# A minibinder against a Nocardioides Roadblock/LC7 protein

The starting design was an 88-residue helical minibinder that lay against a Roadblock/LC7 domain-containing protein from Nocardioides, whose sequence here may cover only one domain. All structures and outcomes below were computed, with every verdict coming from a predicted interface and none from an experiment.

Target: MAPASSLAKALPSIDAQWASLVDVLDAVDAPAYALLSTESGFPLKAHGYGVRDLVTAVRAAAGTFEARRAEIVVADDVATLELDSGTTQTVIAAISSRRGQHLLSVTAEGVSMPVLRAWTHHTATKFGALLDRP

Starting binder: SINGKLVSQYSEEQQNNLYTIAAVVMQKRFNDGVLPDEDFSDEDLEELREGLKERMPDLSEEEIEKALEALIEIKDIYAEVVEEEEAQ

The binder's second helix ran across the target's F42 and L44, with A22, A23 and M26 against the phenylalanine. Its Y19 met the target's V51 and L54, while T20 and Q27 supplied hydrogen bonds. The fourth helix brought I77, Y78 and V81 against the target's V55. Salt bridges joined the binder's E80, E85 and R55 to the target's R52, R59 and D15, respectively.

Each variant was made from the best design so far, the incumbent, and compared with it.

## The third helix

The first substitution was E to R at position 54, where the glutamate had no lasting contact with the target. Relative to the incumbent, the variant was predicted to bind far better, and it was carried forward. The arginine made no lasting contact either, but elsewhere the binder's E12 gained a hydrogen bond to the target's G48 backbone, T20 settled against L44, and Y78 gained a hydrogen bond to R59. Reversing a charge on this acidic binder may have altered how it sat, though the contacts gave no direct explanation.

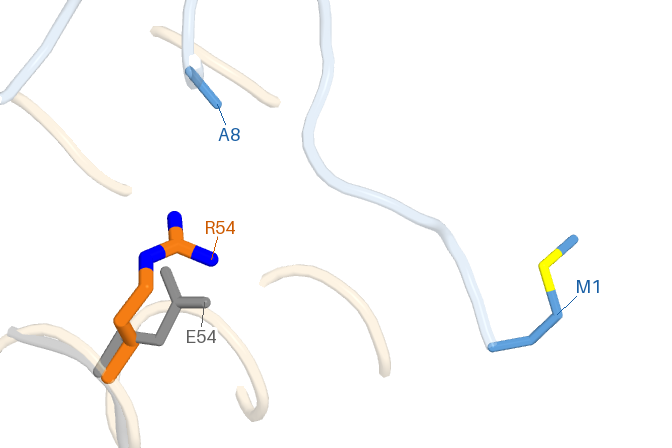
E to R at binder position 54, with the old side chain in gray, the new one in orange and the target's M1 and A8 in blue. Here and below, any dashes link polar atoms that lie close in one sampled model; the text counts only contacts that most of the models share.

## The F42 patch and the R52 edge

One variant combined E to D at position 12 with A to H at position 23. The glutamate had bonded to the target's G48 backbone, and the alanine had rested on F42 and L44. The pair sharply impaired predicted binding, and the binder could no longer be placed reliably. Aspartate may have been too short or histidine too bulky; the two effects could not be separated.

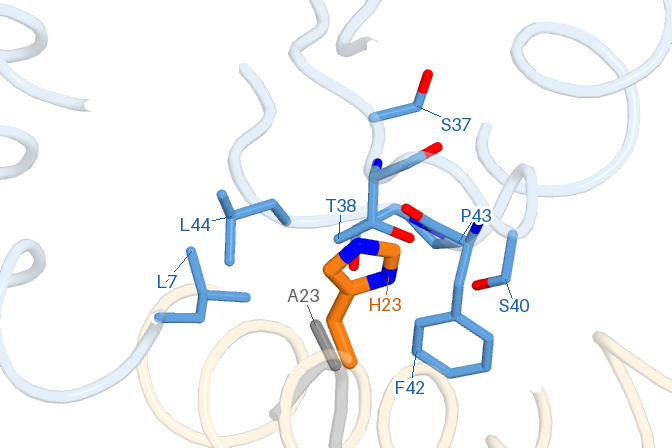
A to H at position 23, laid onto the incumbent's pose near the target's F42, P43 and L44.

Next came A to D at position 22 with E to V at position 84. The alanine had touched the target's F42, and the glutamate had formed a salt bridge with R52. These seemed to hurt modelled binding badly, leaving no trustworthy pose. Putting a charge against an aromatic ring and removing an ion pair were both plausible costs.

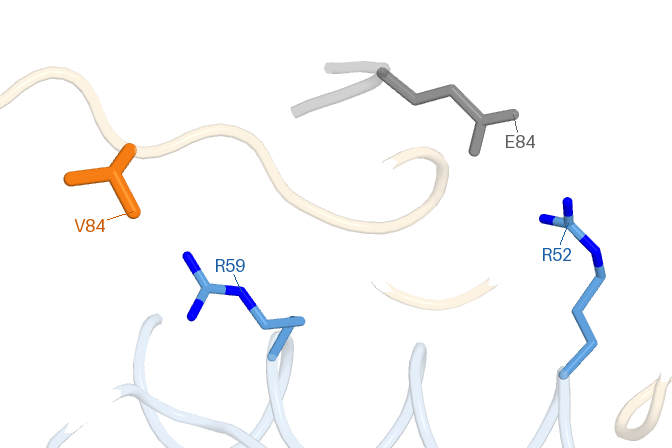
E to V at position 84, laid onto the incumbent's pose beside the target's R52 and R59.

E to G at position 80 changed the other glutamate paired with the target's R52. Set against the incumbent, its predicted binding was judged far worse, and its placement became uncertain. Glycine offers no charge and tends to loosen a helix, so either could have mattered.

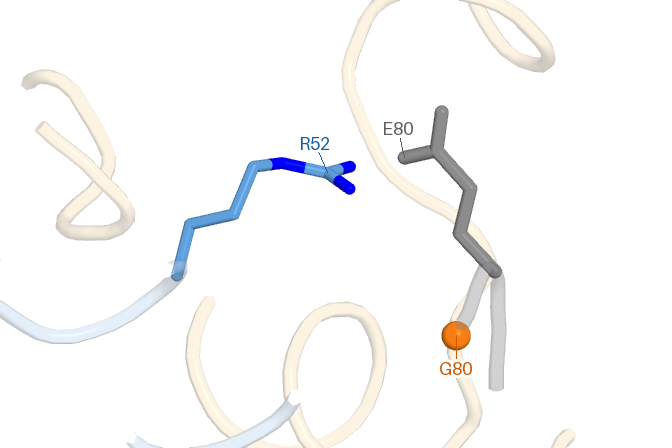
E to G at position 80, laid onto the incumbent's pose beside the target's R52.

A to N at position 23 was paired with V to N at position 24. The alanine had lain against the target's F42 and L44, and the valine against L7 and A8. The prediction was for much weaker binding than the incumbent's, with no dependable docking. Polar amides probably suited this greasy surface poorly, though neither was tested alone.

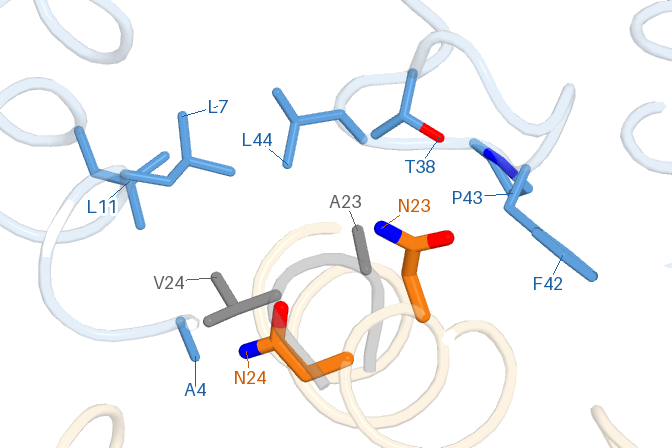
A to N at position 23 and V to N at position 24, with the target's L7, L11, F42 and L44.

## The rim near S40

F to H at position 30 came with L to K at position 35. The phenylalanine had leaned on the target's S40, while the leucine, in a loop, had no persistent contact. Together they improved predicted binding, and both were kept. Histidine still met S40, lysine stayed clear of the target, and the backbone of the binder's I2 gained a hydrogen bond to R52. More polar side chains may have suited these peripheral positions, but neither substitution could be credited individually.

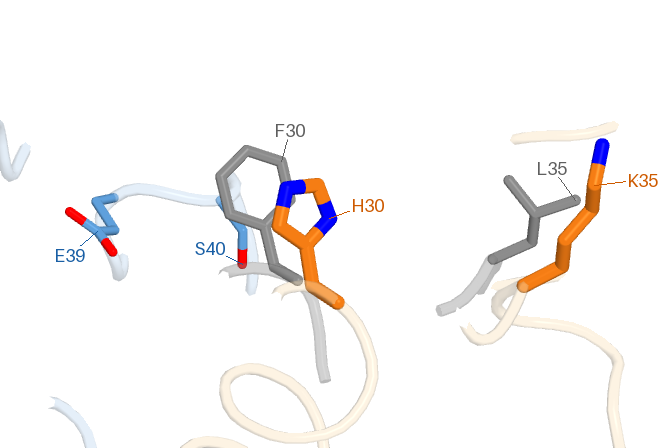
F to H at position 30 and L to K at position 35, with the target's E39 and S40.

## The fourth helix and the hydrophobic center

I to V at position 74 accompanied E to Y at position 84. The isoleucine had only grazed the target's V51, and the glutamate had paired with R52. The combination appeared very damaging to computed binding, and no convincing complex emerged. Loss of the salt bridge was a likely contributor, although the smaller valine could not be excluded.

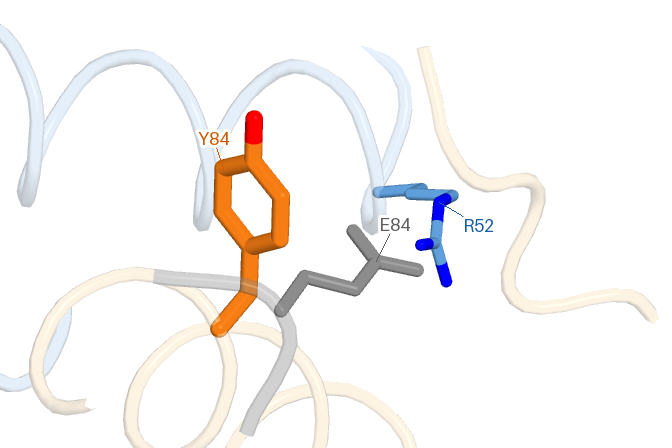
E to Y at position 84, laid onto the incumbent's pose beside the target's R52.

E to F at position 84 then changed that partner of the target's R52 alone. Its predicted binding came out far below the incumbent's, again without a reliable pose. An aromatic ring can stack with arginine, but here it apparently could not stand in for a carboxylate.

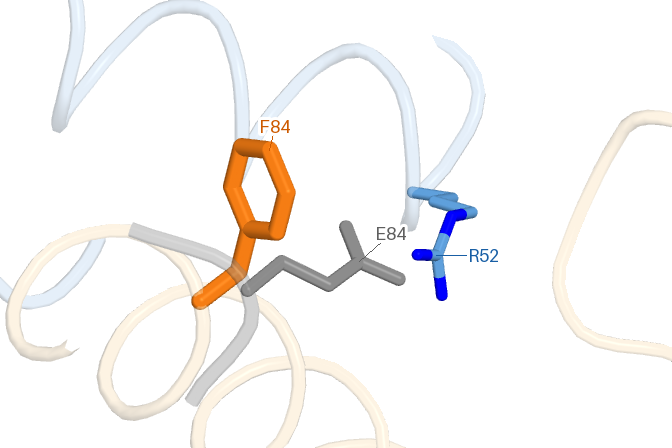
E to F at position 84, laid onto the incumbent's pose next to the target's R52.

A to M at position 23 replaced the methyl group facing the target's F42 and L44. Compared with the incumbent, the variant was expected to bind far worse, and its position was unresolved. Methionine is hydrophobic too, so I read this as a shortage of room.

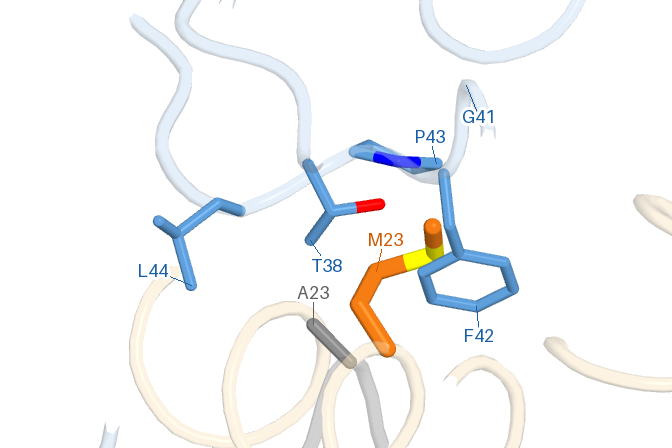
A to M at position 23, laid onto the incumbent's pose among the target's T38, F42 and L44.

A to T at position 23 was combined with Y to A at position 78. The alanine had occupied its niche by the target's F42 and L44; the tyrosine had covered G41, F42, V55 and R59 and hydrogen-bonded to the last. The pair greatly weakened predicted binding and left the docking in doubt. Threonine may have crowded one site while alanine emptied another, in unknown proportions.

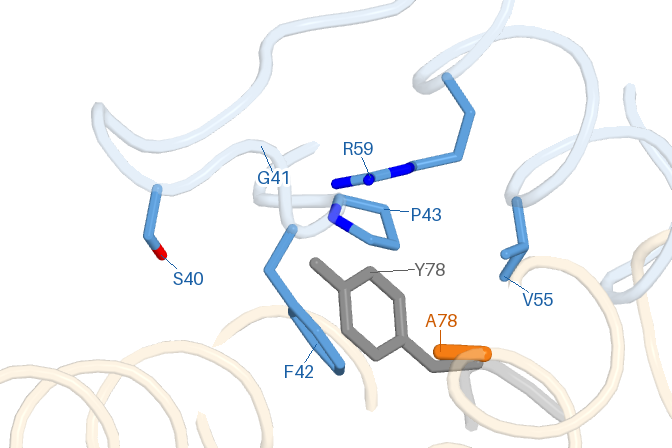
Y to A at position 78, laid onto the incumbent's pose with the target's G41, F42, V55 and R59.

E to L at position 80 revisited a salt bridge to the target's R52. It seemed to cost a great deal of modelled binding, and no settled arrangement was found. Leucine favors helices, so its sharing glycine's fate suggested that the missing charge was the common cause.

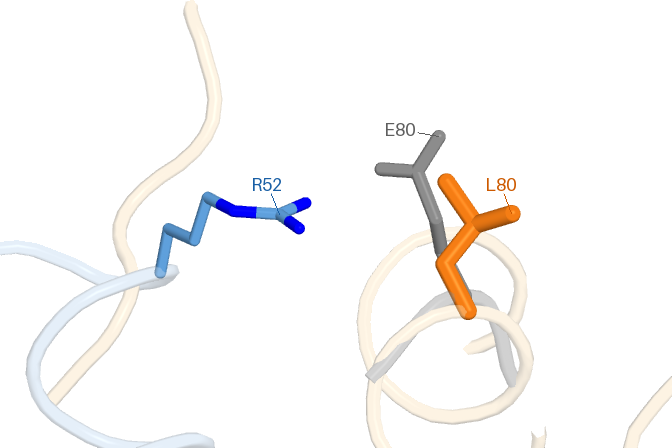
E to L at position 80, laid onto the incumbent's pose facing the target's R52.

## The A46 strand and the R59 edge

N to L at position 16 changed a residue that had hydrogen-bonded to the target's A46 backbone. Weighed against the incumbent, its predicted binding was worse. The binder took a different pose, with the leucine against the target's P12, A16, Q17 and S20. A leucine side chain cannot make that hydrogen bond, which may have helped hold the original register.

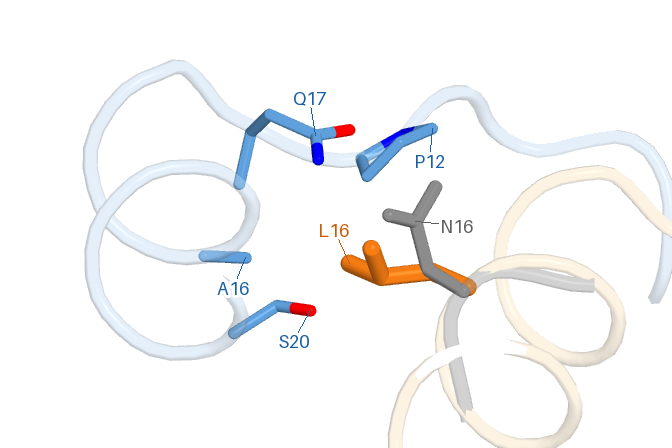
N to L at position 16, with the old binder laid onto the new pose beside the target's P12, A16, Q17 and S20.

V to F at position 82 altered a side chain that had just brushed the target's R59. Relative to the incumbent, predicted binding fell steeply, and the binder had no well-defined placement. So light a contact did not explain the loss, though the ring may have disturbed neighboring packing.

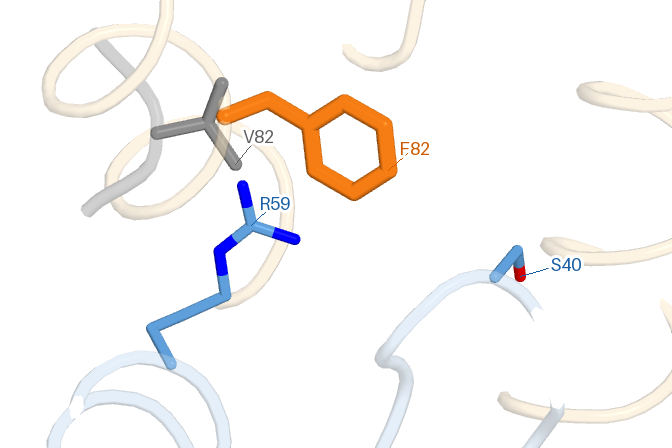
V to F at position 82, laid onto the incumbent's pose near the target's S40 and R59.

## Around F42 and V55

M to F at position 26 came with E to Q at position 84. The methionine had lain on the target's F42, and the glutamate had bridged to R52. This pairing impaired predicted binding, though less severely than the other variants involving position 84. The new phenylalanine still met F42, but glutamine held no stable contact, and the binder's T20 lost its hydrogen bond to K45. That fitted a need for charge at 84 without clearing the substitution at 26.

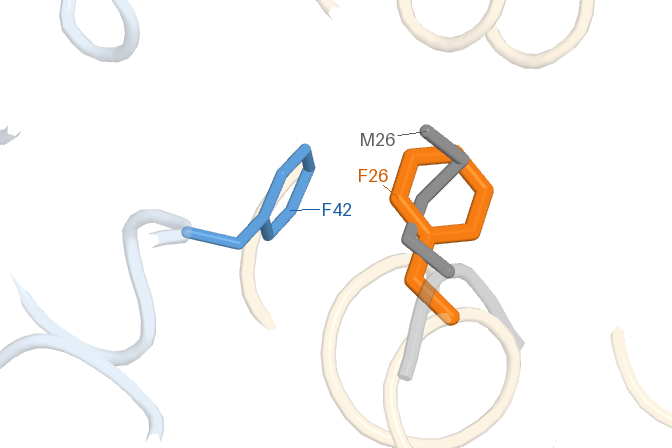
M to F at position 26, with the target's F42.

A to K at position 23 was another substitution of the alanine against the target's F42 and L44. It appeared to hurt computed binding heavily, and yielded no credible pose. Every replacement tried here was larger than alanine, so crowding was the simplest shared explanation, with burial of a charge perhaps adding to it.

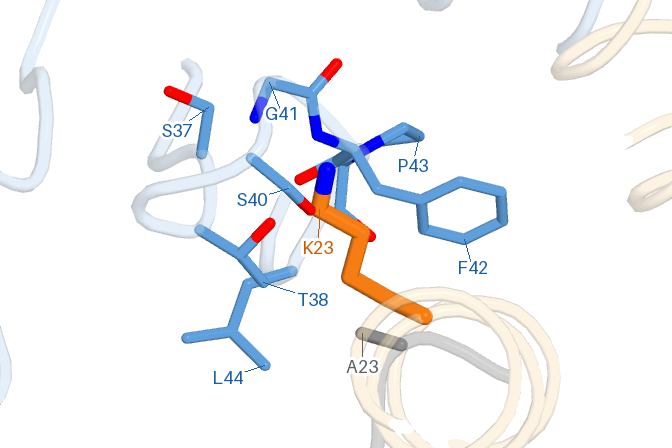
A to K at position 23, laid onto the incumbent's pose among the target's S40, F42, P43 and L44.

I to K at position 77 changed a residue nestled against the target's V51, R52 and V55. Its predicted binding was judged far poorer than the incumbent's, and the complex was ill-defined. Lysine would presumably have given up hydrophobic contact with the valines while bringing positive charge close to the arginine.

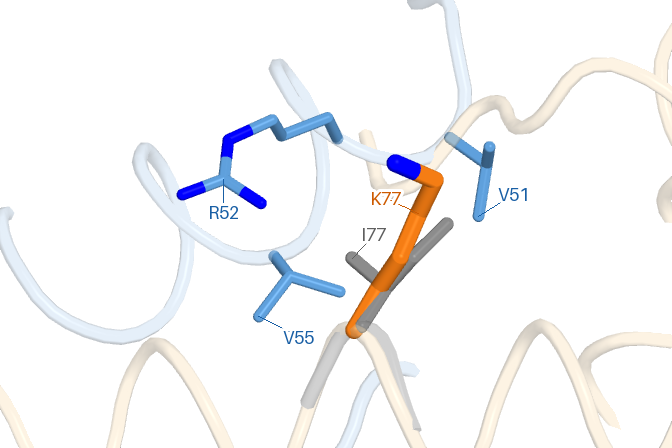
I to K at position 77, laid onto the incumbent's pose with the target's V51, R52 and V55.

## The target's N-terminal helix

V to I at position 24 changed a residue that, in this incumbent, only skimmed the target's A4 and L11. The variant was predicted to bind better and became the incumbent. Isoleucine made firmer contact with A4, while the binder's E12 gained contact with H47 and Y19 with L44. Hydrogen bonds from T20 to the target's K45 and from Q27 to its S40 backbone were lost. The extra carbon probably filled a small gap while keeping the site hydrophobic.

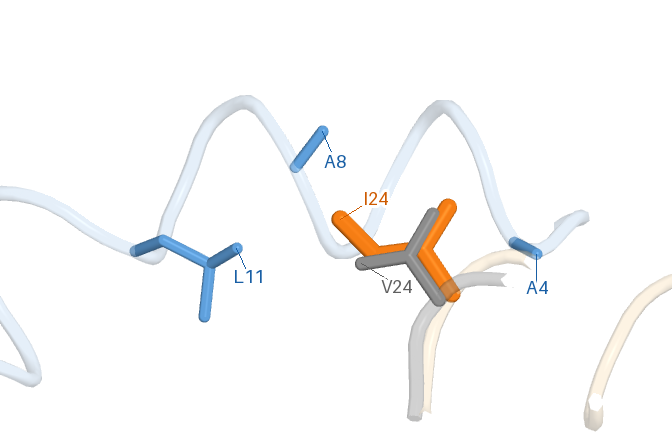
V to I at position 24, with the target's A4, A8 and L11.

## What the target asks of a binder

That variant was the best overall, carrying E to R at position 54, F to H at position 30, L to K at position 35 and V to I at position 24. It had a confidently modelled interface and was predicted to bind far better than the starting design.

Final binder: SINGKLVSQYSEEQQNNLYTIAAIVMQKRHNDGVKPDEDFSDEDLEELREGLKRRMPDLSEEEIEKALEALIEIKDIYAEVVEEEEAQ

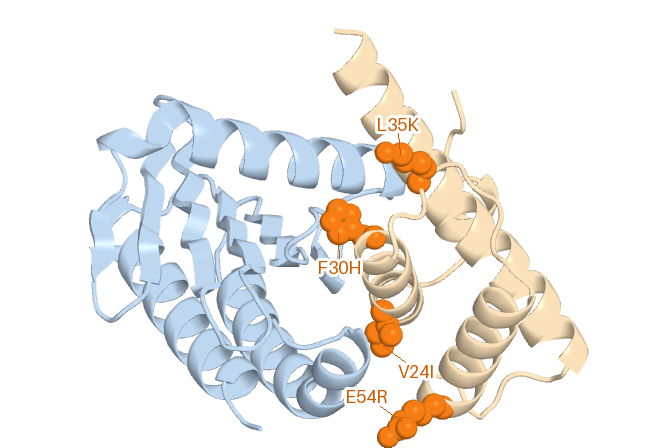
The final complex, with the target in pale blue, the binder in pale orange and the side chains that differ from the start as orange spheres.

The predictions favored a close hydrophobic fit around the target's F42 and L44, with alanine at binder position 23, isoleucine at 24 reaching A4, and isoleucine at 77 against V51 and V55. The binder's Y19, A22, M26 and Y78 also lined this surface, though none was varied alone. At the edges, the predictions favored glutamates at 80 and 84 for the target's R52, and asparagine at 16 for its A46 backbone. Arginine at 54 and the pair of H30 and K35 were also preferred, apparently for indirect reasons.

They disfavored enlarging position 23, removing either charge facing R52, placing lysine at 77 or phenylalanine at 82, and trading the hydrogen bond at 16 for a hydrophobic side chain.